Editing a nanobody against a CENP-V/GFA domain

The nanobody covers a surface of strands and loops on a CENP-V/GFA domain-containing protein from Sordariales, where an aromatic and cysteine-rich patch lies among charged side chains.

Target sequence: MTPTLSCHCGRVTLTLPSLPPYINECHCTVCYKYGVLWGYFPRRDVDIKMSDGATLQKYVRTDEGSDGDISFNRCSHCGCIVCWFGETVPKGGFDGPEKMGVNCRMAAEGTLDGVELRVSRQPPKRS

Starting nanobody: DVQLQASGGGSVQAGGSLRLSCVASQNVFDEYIFGWYRQVPGSQRERVALIFEDYTKYAGSVEGRFTISRDNAKNSIYLQMNNLKPEDSAVYYCRASDVYPYWGQGTQVTVSS

In silico complex, binder last:
Amino acid sequence: MTPTLSCHCGRVTLTLPSLPPYINECHCTVCYKYGVLWGYFPRRDVDIKMSDGATLQKYVRTDEGSDGDISFNRCSHCGCIVCWFGETVPKGGFDGPEKMGVNCRMAAEGTLDGVELRVSRQPPKRS
Amino acid sequence: DVQLQASGGGSVQAGGSLRLSCVASQNVFDEYIFGWYRQVPGSQRERVALIFEDYTKYAGSVEGRFTISRDNAKNSIYLQMNNLKPEDSAVYYCRASDVYPYWGQGTQVTVSS
Repeated sequence: MTPTLSCHCGRVTLTLPSLPPYINECHCTVCYKYGVLWGYFPRRDVDIKMSDGATLQKYVRTDEGSDGDISFNRCSHCGCIVCWFGETVPKGGFDGPEKMGVNCRMAAEGTLDGVELRVSRQPPKRS
Repeated sequence: DVQLQASGGGSVQAGGSLRLSCVASQNVFDEYIFGWYRQVPGSQRERVALIFEDYTKYAGSVEGRFTISRDNAKNSIYLQMNNLKPEDSAVYYCRASDVYPYWGQGTQVTVSS
């Protein structure tokens, strides 16, 4: 039985090859605002399906030293952040990284019971 | 929270070799995508090579001449640069990232004809 993630409206689903070995609560400035929990897999191992006219809408960060190499992806209908994956960067001319993150908040209750939670990066500080 | 220290730059004649090293401040090799980038003055940084686990990718201009590798025991990423050309002269940066990039300090590579 393979784990499945779904956005709230059900139009975007991800089928994973296995449970992730851990989930990462990333606190970078974007991830903190999204409230995401990343599980990591090779991009080719995750099956993404879209239905009822939904598409993945992208946010490609270019701030804080980022070079546009990854996109955060959301359901075009309900807005849930479902994954990030690599983009082709303008300079260098090859595909982004093979790694992707799947947002494990999209899992049904109990799906990730027993999976280790890690926390990375501190939240933005108020100066 | 990840600090990267790049070294190994220098001057060589065309056709020569150099090996760049990048040491990470903590054991992060299973969590991040590592890469080498380079920049000449007046241009944007360009991606040269990436490694994630056993997957590697290279810019077409360096494929067959450059090799990226990791040594997990030493928290280190390397770029072996063979058959260097004057066009390879640049400041080289190592990078660790997933959704947020950590950059090393640059190391200068100069290839004279």

Every structure and binding outcome here comes from computation, not experiment. Numbering is sequential along each chain, and residues belong to the nanobody unless assigned to the target. Each variant is built on and compared with the reference, the best design so far, initially the starting nanobody.

Problem: What do E31Y in CDR1, Y55R in CDR2 and D98V in CDR3 do together?

Solution: The variant is less likely to bind, by the model. Glu31 loses the charge that pairs with target Arg118, and valine cannot make Asp98's hydrogen bond to target Tyr40. Arg55 may also repel target Arg44. No reliable complex emerges, so these reasons are inferences.

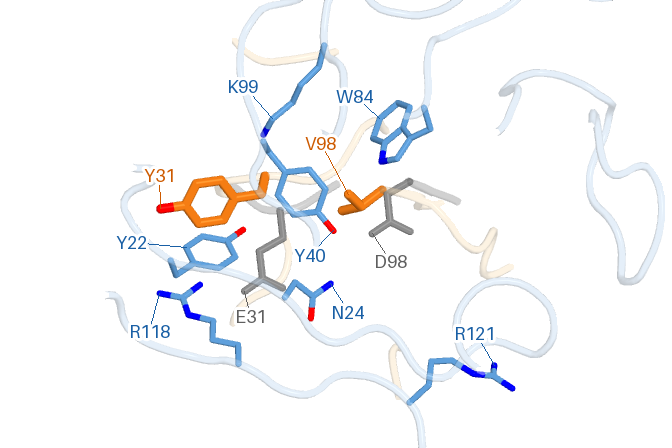
D98V and E31Y near target Tyr40 and Arg118, with old side chains gray, new ones orange and target residues blue. Throughout, dashed lines are the polar contacts of just the one model drawn; the text counts only contacts that most of the models share.

Problem: How does L50F in CDR2 fare with V99I and Y100W in CDR3?

Solution: The edits are predicted to be very harmful. Leu50 lies against target Phe94 and Pro97, Val99 against target Cys31, Ile70, Phe72 and Trp84, and Tyr100 against target Cys28 and Glu64. Each replacement is larger, suggesting crowding, though the new arrangement is uncertain.

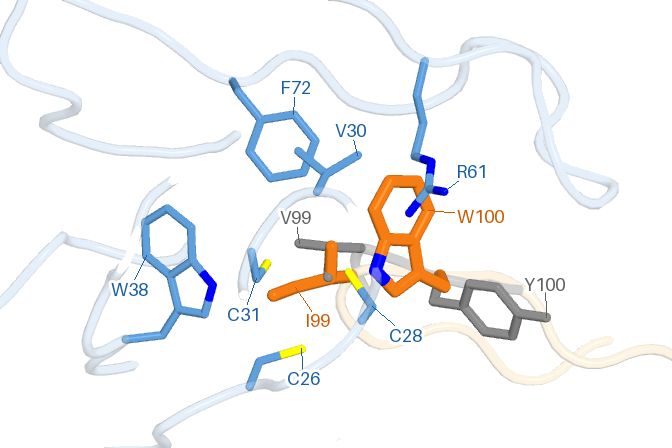
V99I and Y100W overlaid on the reference pose, near target Cys28, Cys31 and Phe72.

Problem: What follows from E31S, Y100D and P101G?

Solution: By the model, binding becomes much less likely. Serine gives up Glu31's salt bridge, aspartate could repel target Glu64, and glycine loosens the backbone where Pro101 meets target Gly65 and Ser66. The model cannot place this variant reliably.

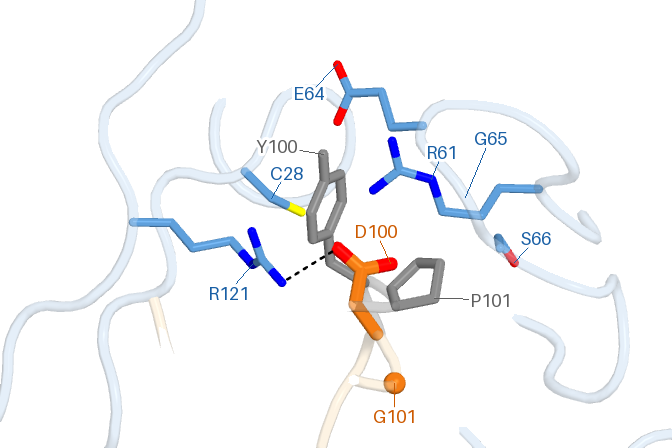
Y100D and P101G near target Glu64, Gly65 and Ser66.

Problem: What happens with Y55K and K57H in CDR2, plus Y102E in CDR3?

Solution: This set is predicted to be harmful. Tyr55 rests on and hydrogen-bonds to target Arg44, where lysine would bring like charges together. Histidine may not reach the target Gly96 backbone as Lys57 does. Tyr102 has no steady contact to lose, and the new interface is unresolved.

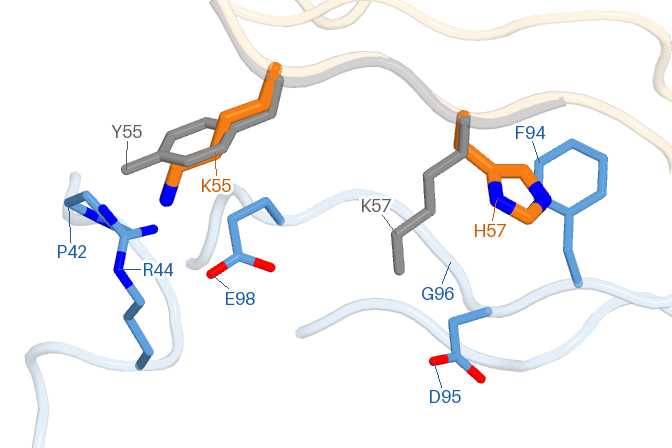
K57H and Y55K overlaid on the reference pose, near target Arg44 and Gly96.

Problem: How does the nanobody take F52W in CDR2 with S97P and Y102N in CDR3?

Solution: It is far less likely to bind, by the model. Phe52 lies against target Lys99, where tryptophan may fit poorly. Ser97 only grazes target Asp69, but proline could reshape CDR3. Without a trustworthy structure, neither idea can be checked.

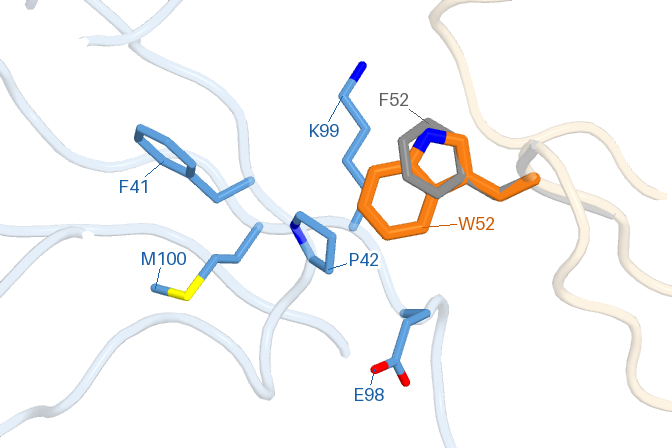
F52W overlaid on the reference pose, near target Pro42 and Lys99.

Problem: What is the effect of S97E, Y100N and P101A, all in CDR3?

Solution: The predicted effect is severely harmful. Glu97 would add negative charge near target Asp69, while the other edits remove rings that rest on target Cys28 and Glu64 to Ser66. Either could explain why the model finds no dependable fit.

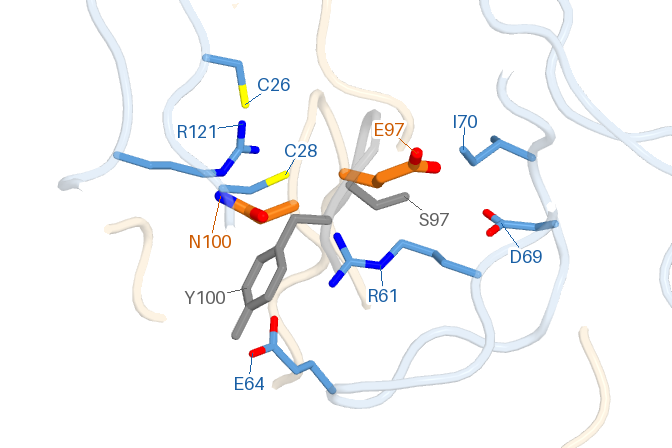
Y100N and S97E overlaid on the reference pose, near target Cys28, Glu64 and Asp69.

Problem: Where do I33V in CDR1, L50D and Y102F lead?

Solution: Together they are predicted to be harmless, with no clear gain, so the reference stays. Val33 keeps isoleucine's contacts with target Pro97 and Lys99. Asp50 holds target Phe94 but loses target Pro97, framework Arg47 loses target Val89, and Phe102 just brushes target Pro124. Position 50 apparently tolerates a small charged side chain in this company.

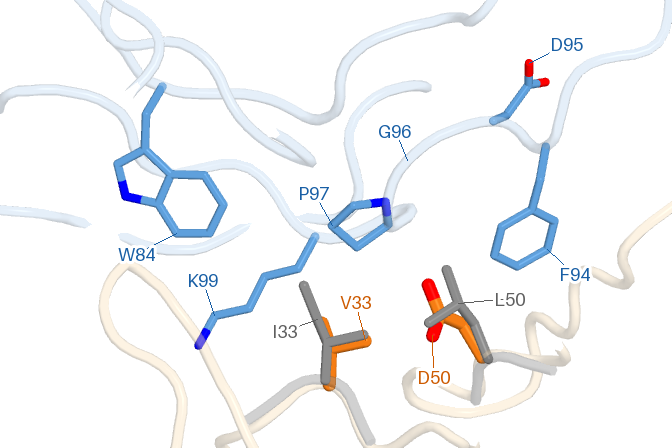
I33V and L50D near target Phe94, Pro97 and Lys99.

Problem: What comes of F52I, Y55N and D98Y?

Solution: The model rates this variant less likely to bind and leaves its placement in doubt. CDR2 gives up two rings that cover target Lys99, Arg44 and Glu98. Tyrosine may also be too bulky for Asp98's place beside target Tyr40 and Trp84.

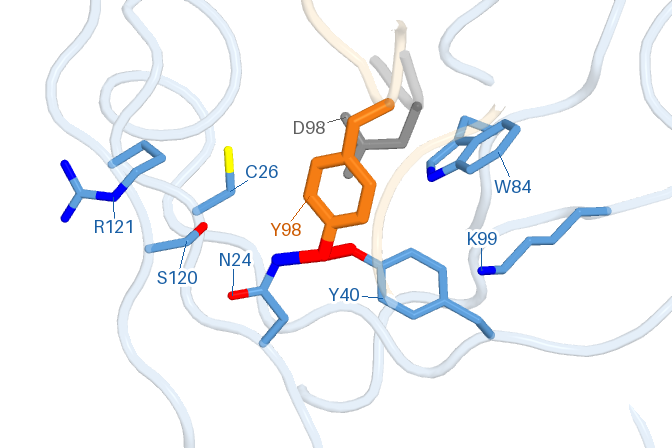
D98Y near target Tyr40 and Trp84.

Problem: How do Y32K in CDR1, Y55F and V99Y perform?

Solution: They are predicted to be strongly harmful. Lys32 would bring positive charge near target Lys99, and Phe55 lacks the hydroxyl for bonding to target Arg44. Tyr99 probably overfills valine's hydrophobic site, although no reliable structure confirms this.

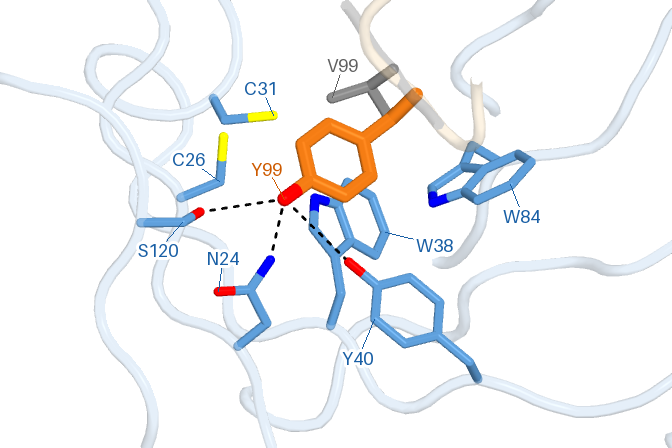
V99Y near target Cys31, Trp38 and Trp84.

Problem: What results from E31Y, I33W and P101T?

Solution: Binding is much less likely, by the model. The salt bridge to target Arg118 is again given up, along with Pro101's rigid ring. Tryptophan may crowd target Pro97 and Lys99, where isoleucine and valine both fit. The new contacts are too uncertain to read.

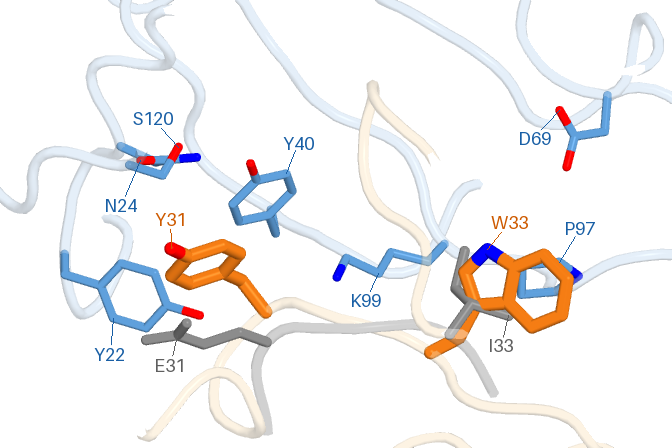
E31Y and I33W near target Tyr22, Pro97 and Lys99.

Problem: What do D30K and I33V in CDR1 do alongside K57T?

Solution: The edits are predicted to be very helpful, and this variant becomes the reference. Asp30 only grazes target Tyr22, and Lys30 has no steady partner. Val33 keeps the old contacts. Thr57 loses the hydrogen bond to target Gly96 but lies against target Phe94 and Asp95.

Elsewhere, Glu31 gains contact with target Tyr22, while framework Tyr37 packs against target Asp67 and Arg47 forms a salt bridge with it. Asp98 loses its hydrogen bond to target Tyr40 and its contact with target Trp84, now pairing with target Arg121. The interface seems to resettle, but no single edit can take the credit.

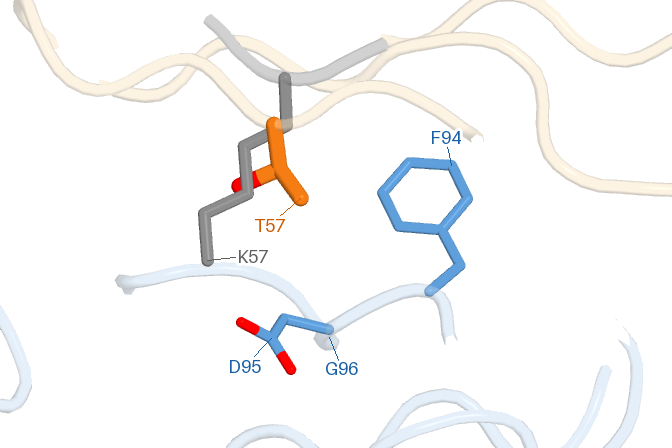
K57T near target Phe94, Asp95 and Gly96.

Problem: How do E31R, E53Q and Y55V compare with this reference?

Solution: The model makes the variant far less likely to bind, with no convincing complex. Arg31 would face target Arg118 with the same charge, and valine probably cannot cover target Pro42, Arg44 and Glu98 as Tyr55 does. Glu53, in CDR2, scarcely meets target Pro42.

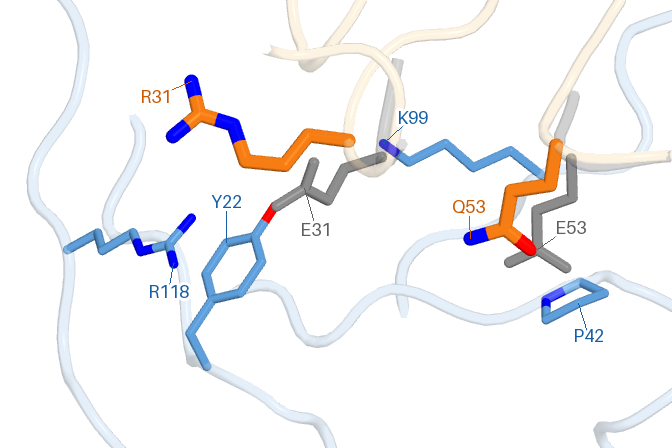
E31R and E53Q overlaid on the reference pose, near target Pro42 and Arg118.

Problem: What about V33I, Y100W and P101S?

Solution: This combination is predicted to be highly harmful, and its geometry is unclear. Isoleucine fits position 33 in the starting design, so suspicion falls on CDR3. Tryptophan may not match Tyr100's fit against target Cys28, Glu64 and Arg121, and serine lacks proline's rigidity.

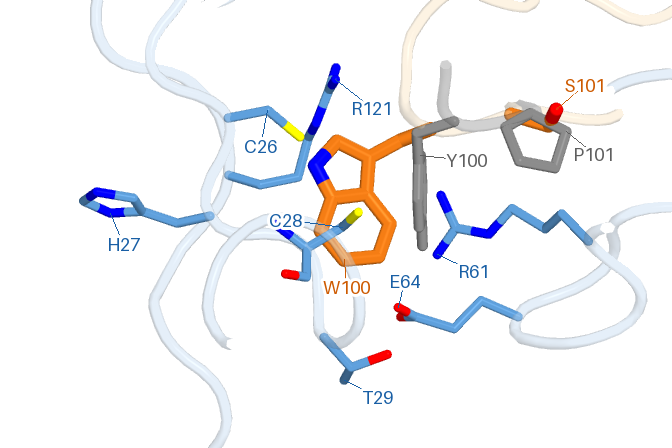
Y100W and P101S overlaid on the reference pose, near target Cys28, Glu64 and Arg121.

Problem: What happens when CDR2 takes L50P, F52V and Y55D?

Solution: The nanobody is much less likely to bind, by the model. Proline may distort the strand facing target Phe94 and Pro97. The other edits remove rings from target Pro42 and Glu98, and Asp55 could repel the latter. No credible structure separates these possibilities.

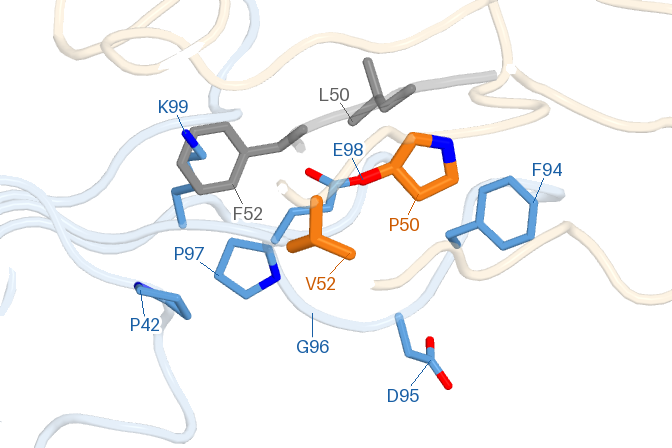
F52V and L50P near target Pro42, Phe94 and Pro97.

Problem: How does Y58F in CDR2 fare with D98A and P101L?

Solution: The prediction is that they are very harmful. Tyr58 hardly reaches target Phe94, so likelier causes are the loss of Asp98's salt bridge to target Arg121 and of Pro101's fit against target Gly65 and Ser66. The variant's own placement is unreliable.

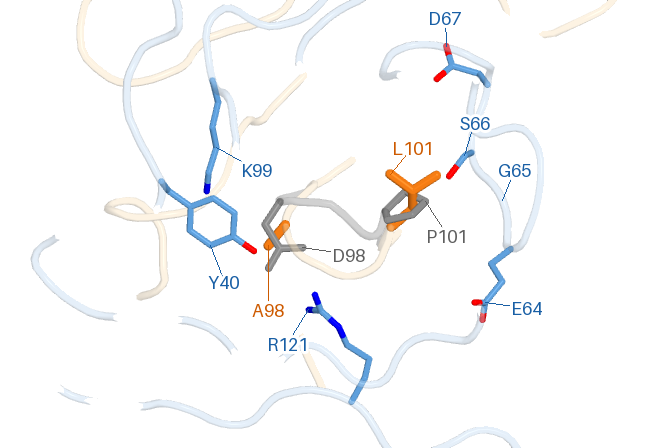
D98A and P101L overlaid on the reference pose, near target Gly65, Ser66 and Arg121.

Problem: What follows from F29L in CDR1 with E53Q and T57K?

Solution: The variant is more likely to bind, by the model, and becomes the reference. Position 29 has no steady contact before or after, and position 53 still only grazes target Pro42. Lys57 keeps threonine's contacts, restores the hydrogen bond to target Gly96 and adds a salt bridge to target Glu98.

Arg47 and Asp98 regain hydrogen bonds to target Asp95 and Tyr40, respectively, while Arg95 in CDR3 loses its salt bridge to target Asp67. Lysine's reach and charge plausibly help, but the edit is not tested alone.

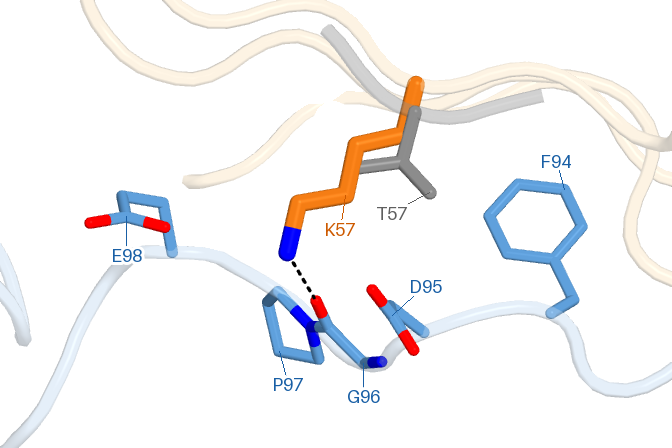
T57K near target Phe94, Gly96 and Glu98.

This variant is the best overall, with a confidently modelled interface, and is predicted to be far more likely to bind than the start. It carries F29L, D30K, I33V and E53Q, with position 57 back at lysine. Three of these four edits make little or no contact, so contacts do not fully explain the gain.

Final nanobody: DVQLQASGGGSVQAGGSLRLSCVASQNVLKEYVFGWYRQVPGSQRERVALIFQDYTKYAGSVEGRFTISRDNAKNSIYLQMNNLKPEDSAVYYCRASDVYPYWGQGTQVTVSS

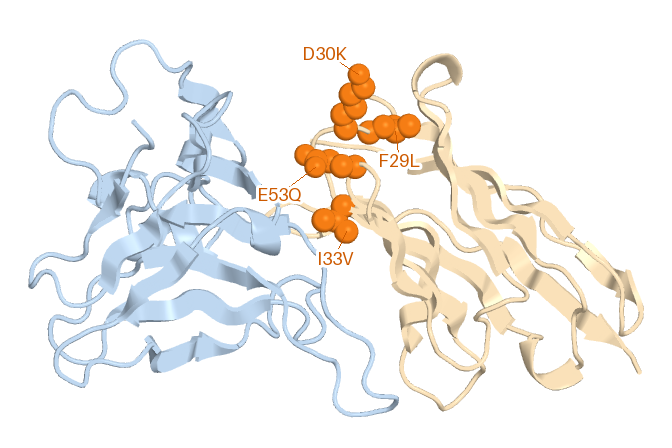
The final complex, with the target pale blue, the nanobody pale orange and side chains that differ from the start as orange spheres.

The predictions favor a compact hydrophobic Val99 against target Cys26, Cys31, Trp38, Phe72 and Trp84, followed by the rings of Tyr100 and Pro101. They favor acids at 31 and 98, facing target Arg118 and Arg121, and positive Arg95 and Lys57, facing target Asp69 and Glu98. Aromatic Phe52 and Tyr55 cover target Pro42 and Glu98, while Val33, Arg47 and Leu50 meet the target loop around Phe94 and Pro97.

They disfavor extra bulk at 33, 50 and 99, loss of either acid, and replacement of the rings at 52, 55, 100 and 101. Because edits always come in groups, each of these preferences remains an inference.